Fitting a nanobody to a bacterial anti-sigma factor antagonist

How do you hold on to a surface made largely of small and greasy side chains? Our target, a bacterial anti-sigma factor antagonist, poses that problem. The site offers alanines, valines and leucines, mostly on helices, with a few polar and charged groups among them. A binder has to cover the hydrocarbon while leaving those groups a partner or a route to water.

Here is the target: MQKLKFSTGIVRKAWVLRVGGVVDAANAPLLRERLWETLGLECPALLLDLSGVEGMDSAGVAVLAEFHAQLRQKSRVLGLVGQSPPVRRLLEVLRAHDVVCDCYSTLDEGIRRTQKLRPQATPG

And here is our starting nanobody: QVQLQESGGGLVQAGGSLRLSCAASGSISSIEVGGWYRQAPGKQREFVAISIDDFTDYAGSVKGRFTISRDNAKNTVYLQMNSLEPEDTAVYYCNVYVDDELYWGQGTQVTVSA

Every structure and every change in binding here comes from prediction, with nothing measured. Numbering runs sequentially along each chain, without an antibody scheme. Mutations are always in the binder, and each variant is built on and compared with the best design so far, the parent sequence.

1. We begin with I52L and L102T. Ile52, in the binder's CDR2 loop, rests against target Ser58, Val61 and Ala62, while Leu102, in CDR3, meets target Val93. Once both mutations are made, the binder is predicted to grip far more loosely than the parent sequence. No reliable pose emerges. Leucine branches differently and threonine is shorter and more polar, so either could spoil a close hydrophobic fit.

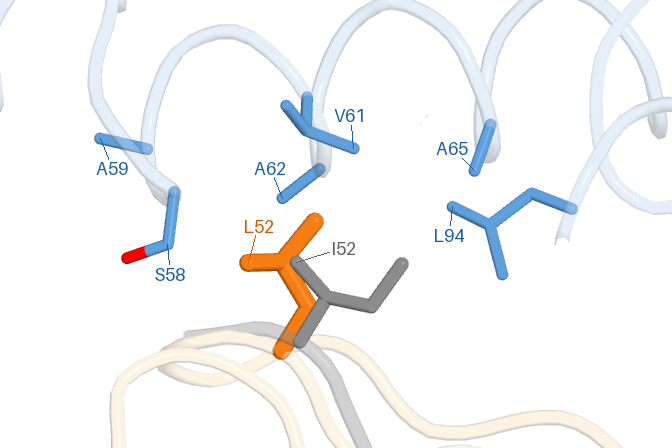
I52L near target Ser58, Val61 and Ala62, with the old side chain gray, the new one orange and target residues blue. Here and below, any dashes link polar atoms that lie close in one sampled model; only those that persist from model to model count as bonds in the text.

2. Next is F55Y, in CDR2, where the phenylalanine lies against target Ala65 and Glu66. Versus the parent sequence, F55Y is predicted to bind better, and we carry it forward. Tyrosine keeps both contacts, and elsewhere binder Glu32 gains a hydrogen bond to target Ser58. A ring with a polar tip plausibly suits this border between alanine and glutamate, though the hydroxyl shows no hydrogen bond to the target.

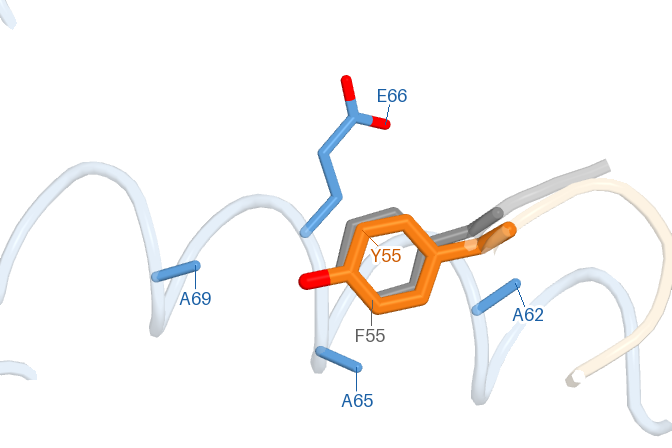
F55Y with target Ala62, Ala65, Glu66 and Ala69.

3. Now take E32G with I50L. Glu32, in CDR1, hydrogen-bonds to target Ser58, and Ile50, in CDR2, touches target Leu94. The pair leaves the predicted hold much looser, with the binder's placement uncertain. Glycine removes the hydrogen-bonding side chain and leucine reshapes a greasy contact, and we cannot separate the two effects.

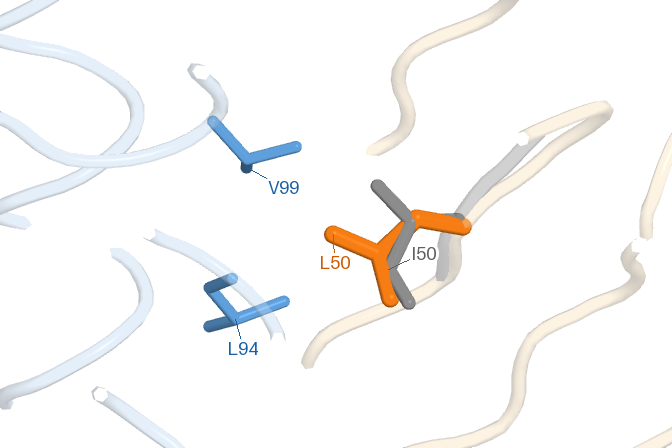
I50L with target Leu94 and Val99.

4. Here we combine Y55W and L102Q. Binder Tyr55 covers target Ala65 and Glu66, and binder Leu102 covers target Val93. For this pair, predicted binding is far lower, and the complex cannot be modelled with confidence. Tryptophan may be too bulky, or glutamine too polar a neighbor for valine.

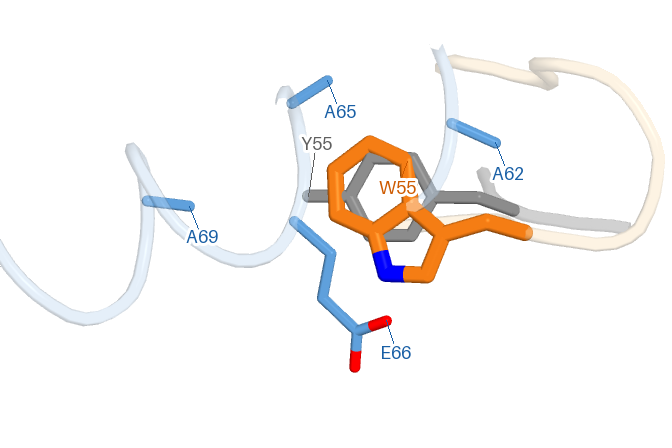
Y55W with target Ala62, Ala65, Glu66 and Ala69.

5. Consider T56I and Y97W. Thr56, in CDR2, has no lasting target contact, while Tyr97, in CDR3, hydrogen-bonds to the backbone of target Pro86 and leans on target Leu90. Together they make the binder bind better in the model, and both join the parent sequence. Trp97 gives up the hydrogen bond but spreads over target Pro86, Val87 and Leu90, while Ile56 stays out of contact. Broader hydrophobic coverage is a likely explanation, although neither mutation is tested alone.

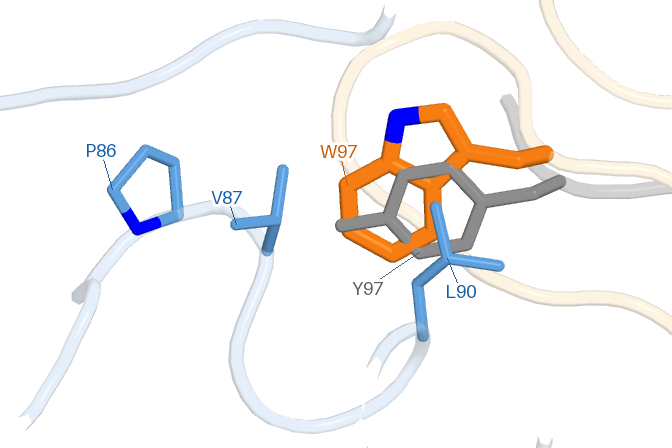
Y97W with target Pro86, Val87 and Leu90.

6. We turn to V33N and N95I. Val33, in CDR1, sits against target Leu90, and Asn95, in CDR3, only grazes target Val93. This variant's predicted grip is much looser than before, and no dependable pose appears. An amide beside the target's leucine may be costly, or isoleucine may fit poorly at the base of CDR3.

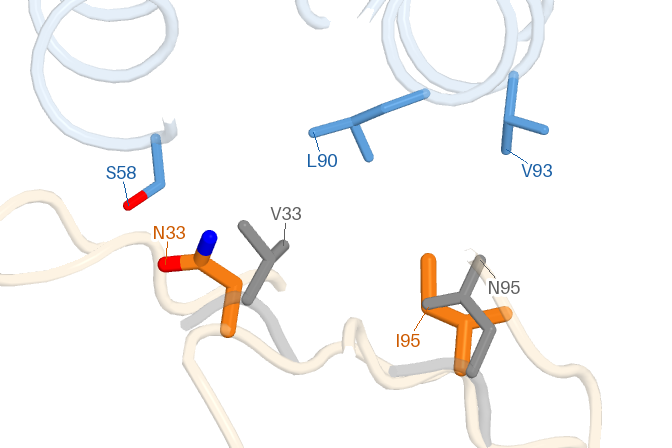
V33N and N95I with target Ser58, Leu90 and Val93.

7. What about V98I? This CDR3 valine makes no sustained contact with the target. Once it is mutated, the binder is expected to grip about as tightly as the parent sequence, which we keep. Isoleucine makes no steady contact either, which probably explains the indifference. Binder Glu32 loses its hydrogen bond and packing with target Ser58, so those contacts may be dispensable.

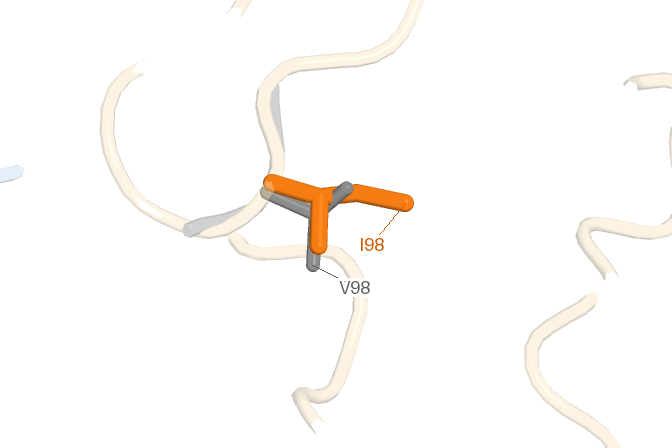
V98I, with no target residue close enough to draw.

8. Now V98I comes with L102F, changing the non-contacting valine and the binder leucine that meets target Val93. Versus the parent sequence, the pair is predicted to bind far worse, with no trustworthy pose. Because V98I alone changes little, suspicion falls on Phe102, whose rigid ring may not fit where leucine does.

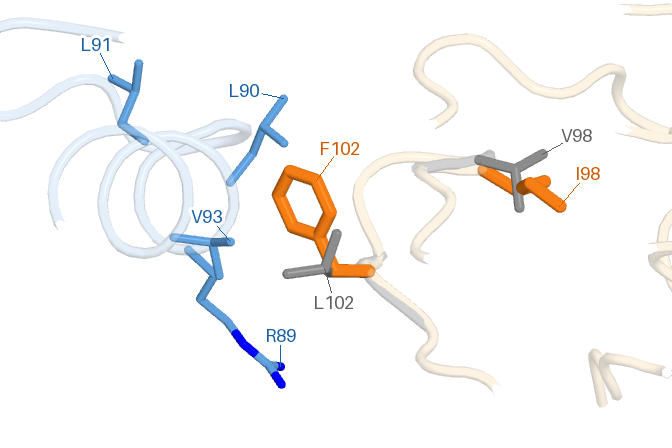
L102F and V98I with target Arg89, Leu90, Leu91 and Val93.

9. Back in CDR2, we have D53F and Y55N. Binder Asp53 touches and hydrogen-bonds to target Ser58, and binder Tyr55 lies over target Ala65 and Glu66. These mutations leave the modelled hold much looser and the docking unresolved. One trades a hydrogen bond for bulk and the other removes a ring from the helix, so either could be responsible.

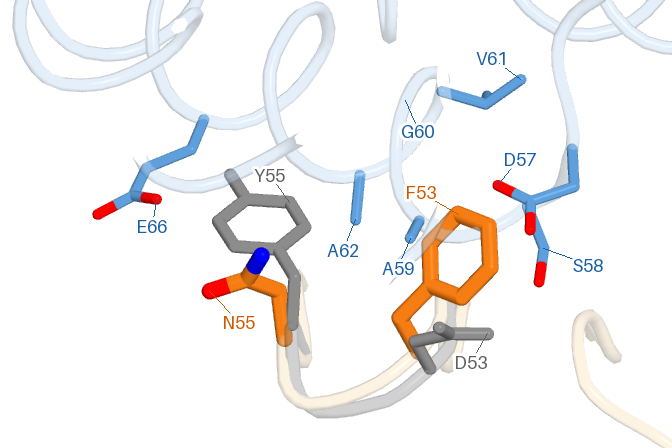
D53F and Y55N with target Ser58, Ala59, Ala62 and Glu66.

10. Next comes D53L by itself, replacing the binder aspartate that bonds to target Ser58. For D53L, computed binding is far lower, and the binder finds no convincing position. Leucine cannot make that hydrogen bond, and in this parent sequence nothing seems to compensate.

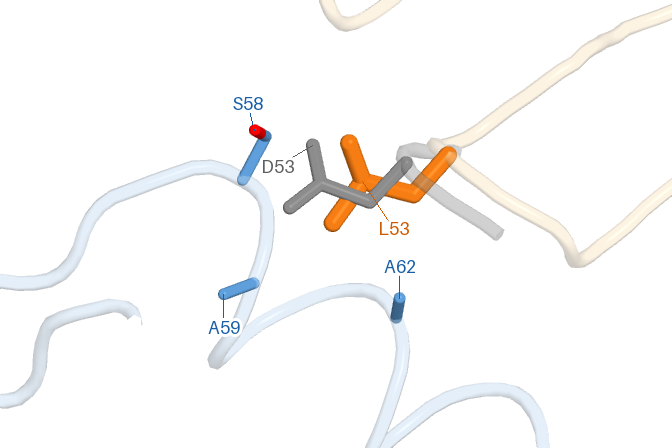
D53L with target Ser58, Ala59 and Ala62.

11. Take E32A and Y55I, which alter the binder's glutamate at target Ser58 and its ring at target Ala65 and Glu66. They make the binder bind far worse in the prediction, with no settled pose. Since variant 7 manages without the Glu32 contact, losing the flat ring is the more tempting explanation, but it is not isolated.

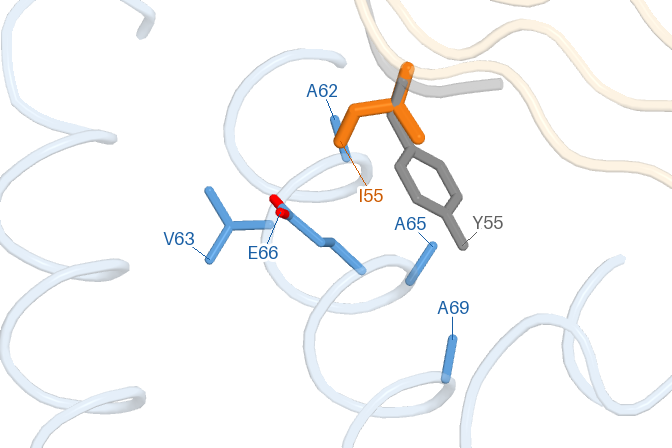
Y55I with target Ala62, Ala65, Glu66 and Ala69.

12. Here are Y55F and D57L. Binder Tyr55 contacts target Ala65 and Glu66, and binder Asp57, also in CDR2, forms a salt bridge with target Arg72. This variant's predicted grip is far looser than before, and its placement is unreliable. Phe55 supports a pose in the starting design, so giving up the aspartate probably adds to the cost of undoing F55Y.

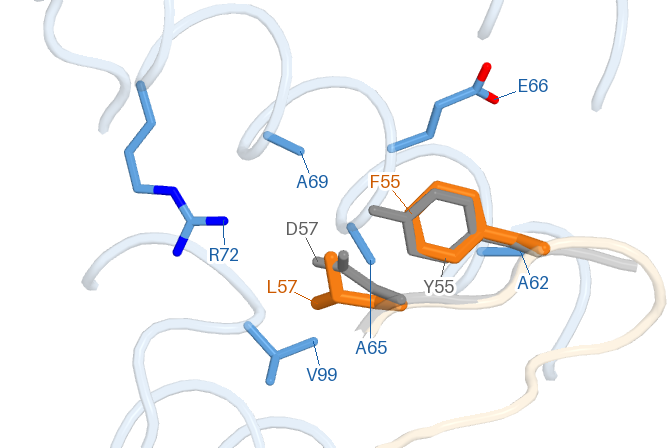
Y55F and D57L with target Ala65, Glu66 and Arg72.

13. Now we pair I50L with I52T. Binder Ile50 at this point just brushes target Leu94 and Val99, while binder Ile52 presses on target Val61 and Ala62. Once both change, the binder is expected to grip far more loosely, and no clear complex forms in the model. Threonine keeps isoleucine's branching but is smaller and polar, perhaps a poor match here. Leu50, also present in variant 3, could equally be the cause.

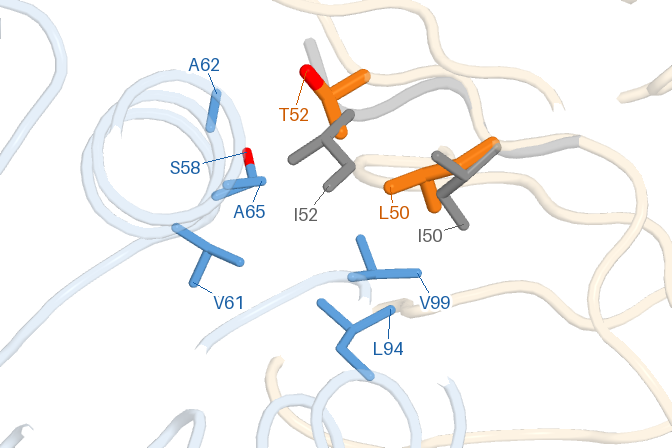
I52T and I50L with target Val61, Ala62, Leu94 and Val99.

14. Consider Y55S and N95H. The binder's tyrosine rests on target Ala65 and Glu66, and its asparagine skims target Val93. Versus the parent sequence, the pair is predicted to bind much worse, without a credible pose. Serine retains a hydroxyl but probably cannot cover the helix, and histidine may crowd its surroundings.

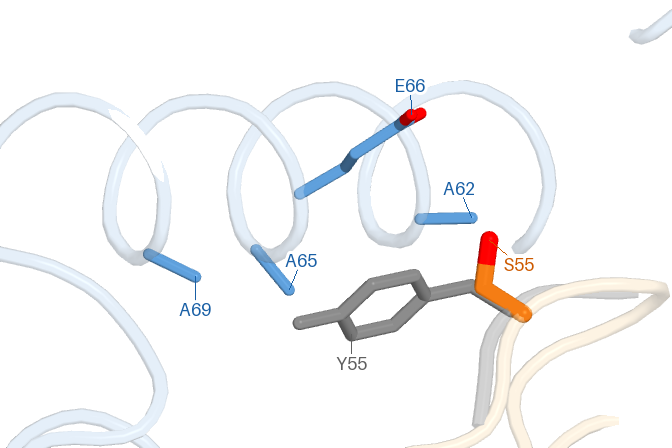
Y55S with target Ala62, Ala65, Glu66 and Ala69.

15. We come to D53E and Y55L, again changing the binder's hydrogen bond partner for target Ser58 and its ring over target Ala65 and Glu66. The pair leaves the computed hold far looser and the pose in doubt. Glutamate keeps the charge but may overreach the serine, while leucine lacks a flat face.

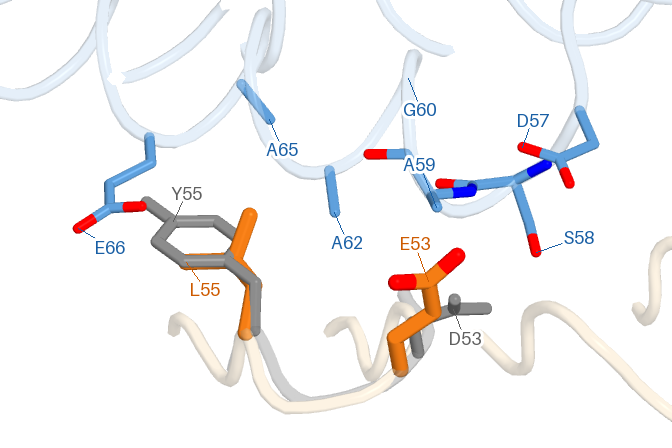
Y55L and D53E with target Ser58, Ala59, Ala65 and Glu66.

16. What about D53A, which trims the binder side chain bonded to target Ser58? For D53A, predicted binding is far lower. We do get a pose: Ala53 still touches target Ser58, without the hydrogen bond, and binder Tyr55 picks up target Ala62. Those contacts apparently cannot repay the lost bond.

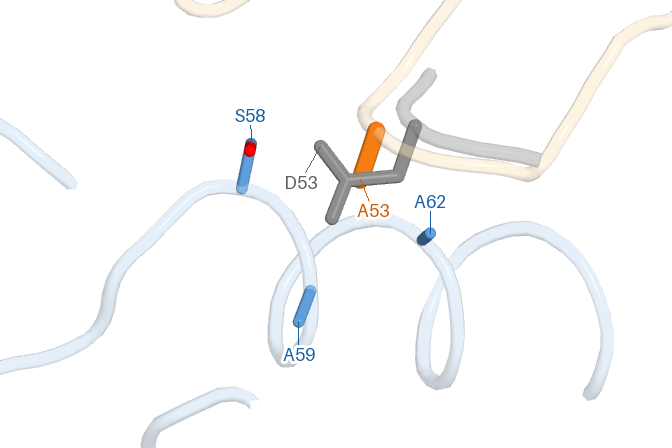
D53A with target Ser58, Ala59 and Ala62.

17. Now we combine D53L and D100N. Binder Asp53 bonds to target Ser58, and Asp100, in CDR3, only lightly touches target Pro86. Together they make the binder bind better in the model, and both enter the parent sequence. Leu53 lies against target Ser58 and Ala59, and Asn100 settles onto target Pro86. Recall that D53L alone fares far worse on the same parent, so D100N makes the difference here. Perhaps a neutral amide sits more easily against proline, steadying a pose in which leucine's packing can replace the hydrogen bond. D100N is not tested alone.

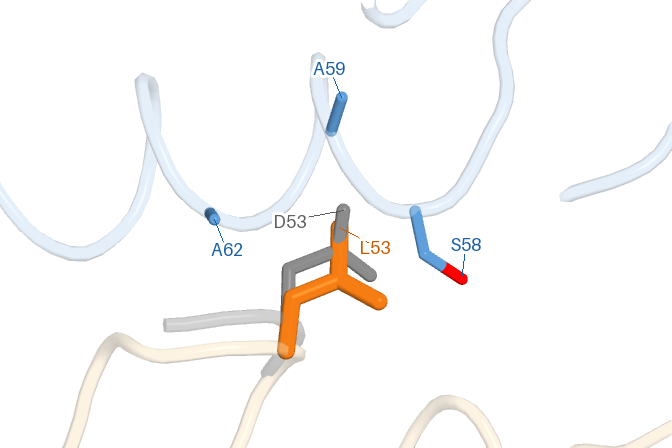
D53L with target Ser58, Ala59 and Ala62.

18. Next is W97F, at the binder tryptophan spanning target Pro86, Val87 and Leu90. This variant's predicted grip is much looser than before, with no well-defined pose. Phenylalanine probably covers too little compared with tryptophan, and it also lacks the hydroxyl with which tyrosine could bond to the target backbone.

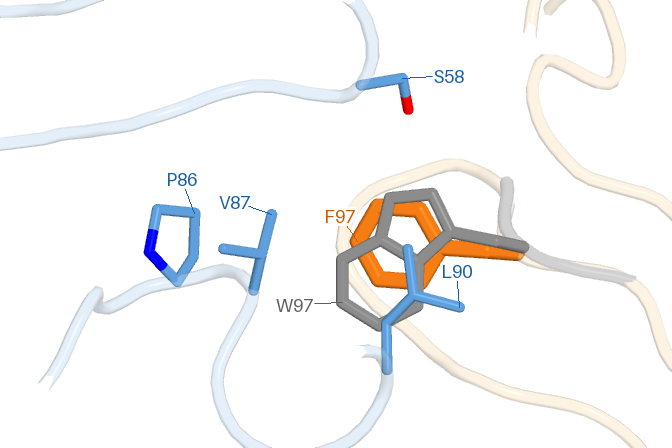
W97F with target Pro86, Val87 and Leu90.

19. We then have L53M and Y55Q. Binder Leu53 meets target Ser58 and Ala59, and binder Tyr55 meets target Ala65 and Glu66. Once both are replaced, the binder is predicted to grip far more loosely, and its position is uncertain. Both new side chains are flexible and may pack less firmly, but their effects cannot be separated.

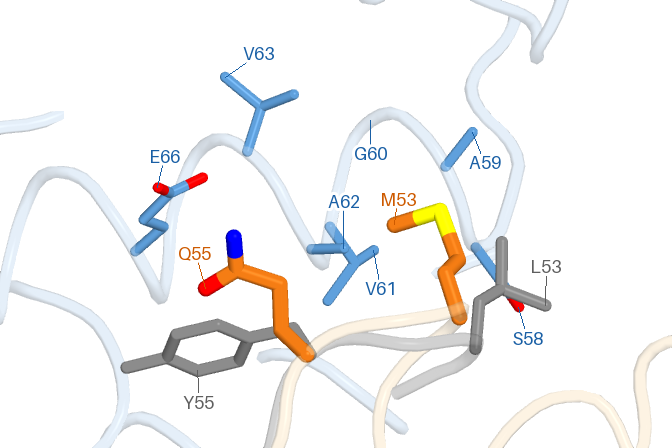
Y55Q and L53M with target Ser58, Ala59, Ala62 and Glu66.

The best design overall is variant 17, carrying D53L, F55Y, T56I, Y97W and D100N. It is predicted to bind far better than the start, with a confidently modelled interface.

Here is its sequence: QVQLQESGGGLVQAGGSLRLSCAASGSISSIEVGGWYRQAPGKQREFVAISILDYIDYAGSVKGRFTISRDNAKNTVYLQMNSLEPEDTAVYYCNVWVDNELYWGQGTQVTVSA

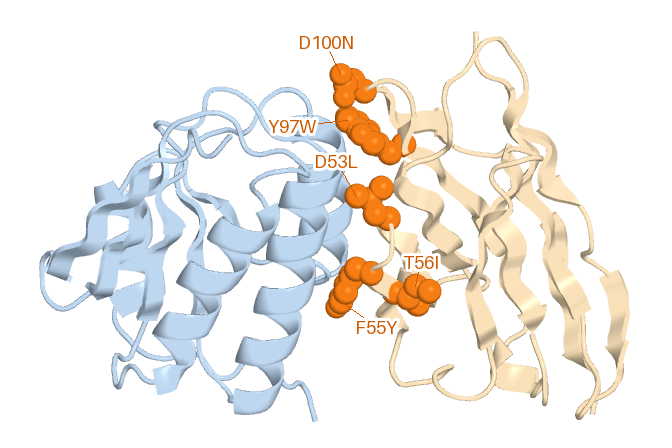
The whole final complex, with the target pale blue, the binder pale orange and side chains that differ from the start as orange spheres.

So what does this target want? The predictions favor two aromatic anchors on the binder: Tyr55 over target Ala65 and Glu66, and Trp97 across target Pro86, Val87 and Leu90. Around them, they favor keeping the binder's branched hydrophobic residues: Val33 at target Leu90, Ile50 at Leu94, Ile52 at Val61 and Ala62, and Leu102 at Val93. That evidence comes from paired mutations, so it is less certain for any one position.

Near target Ser58, binder position 53 does well with a hydrogen-bonding aspartate, and better with leucine provided Asn100 accompanies it. The final model also has binder Glu32 bonded to target Ser58 and binder Glu101 in a salt bridge with target Arg89. The binder's framework residues Tyr37, Phe47 and Trp104, never varied, together cover target Val93, His97 and Val99.

The predictions argue against shrinking the ring at binder position 97, removing it at 55, or putting polar or bulky groups in place of those branched residues. They also suggest caution over replacing binder Asp57, although its salt bridge is not among the final contacts. And they favor judging mutations in context, since the same leucine at 53 loses alone and wins with a partner.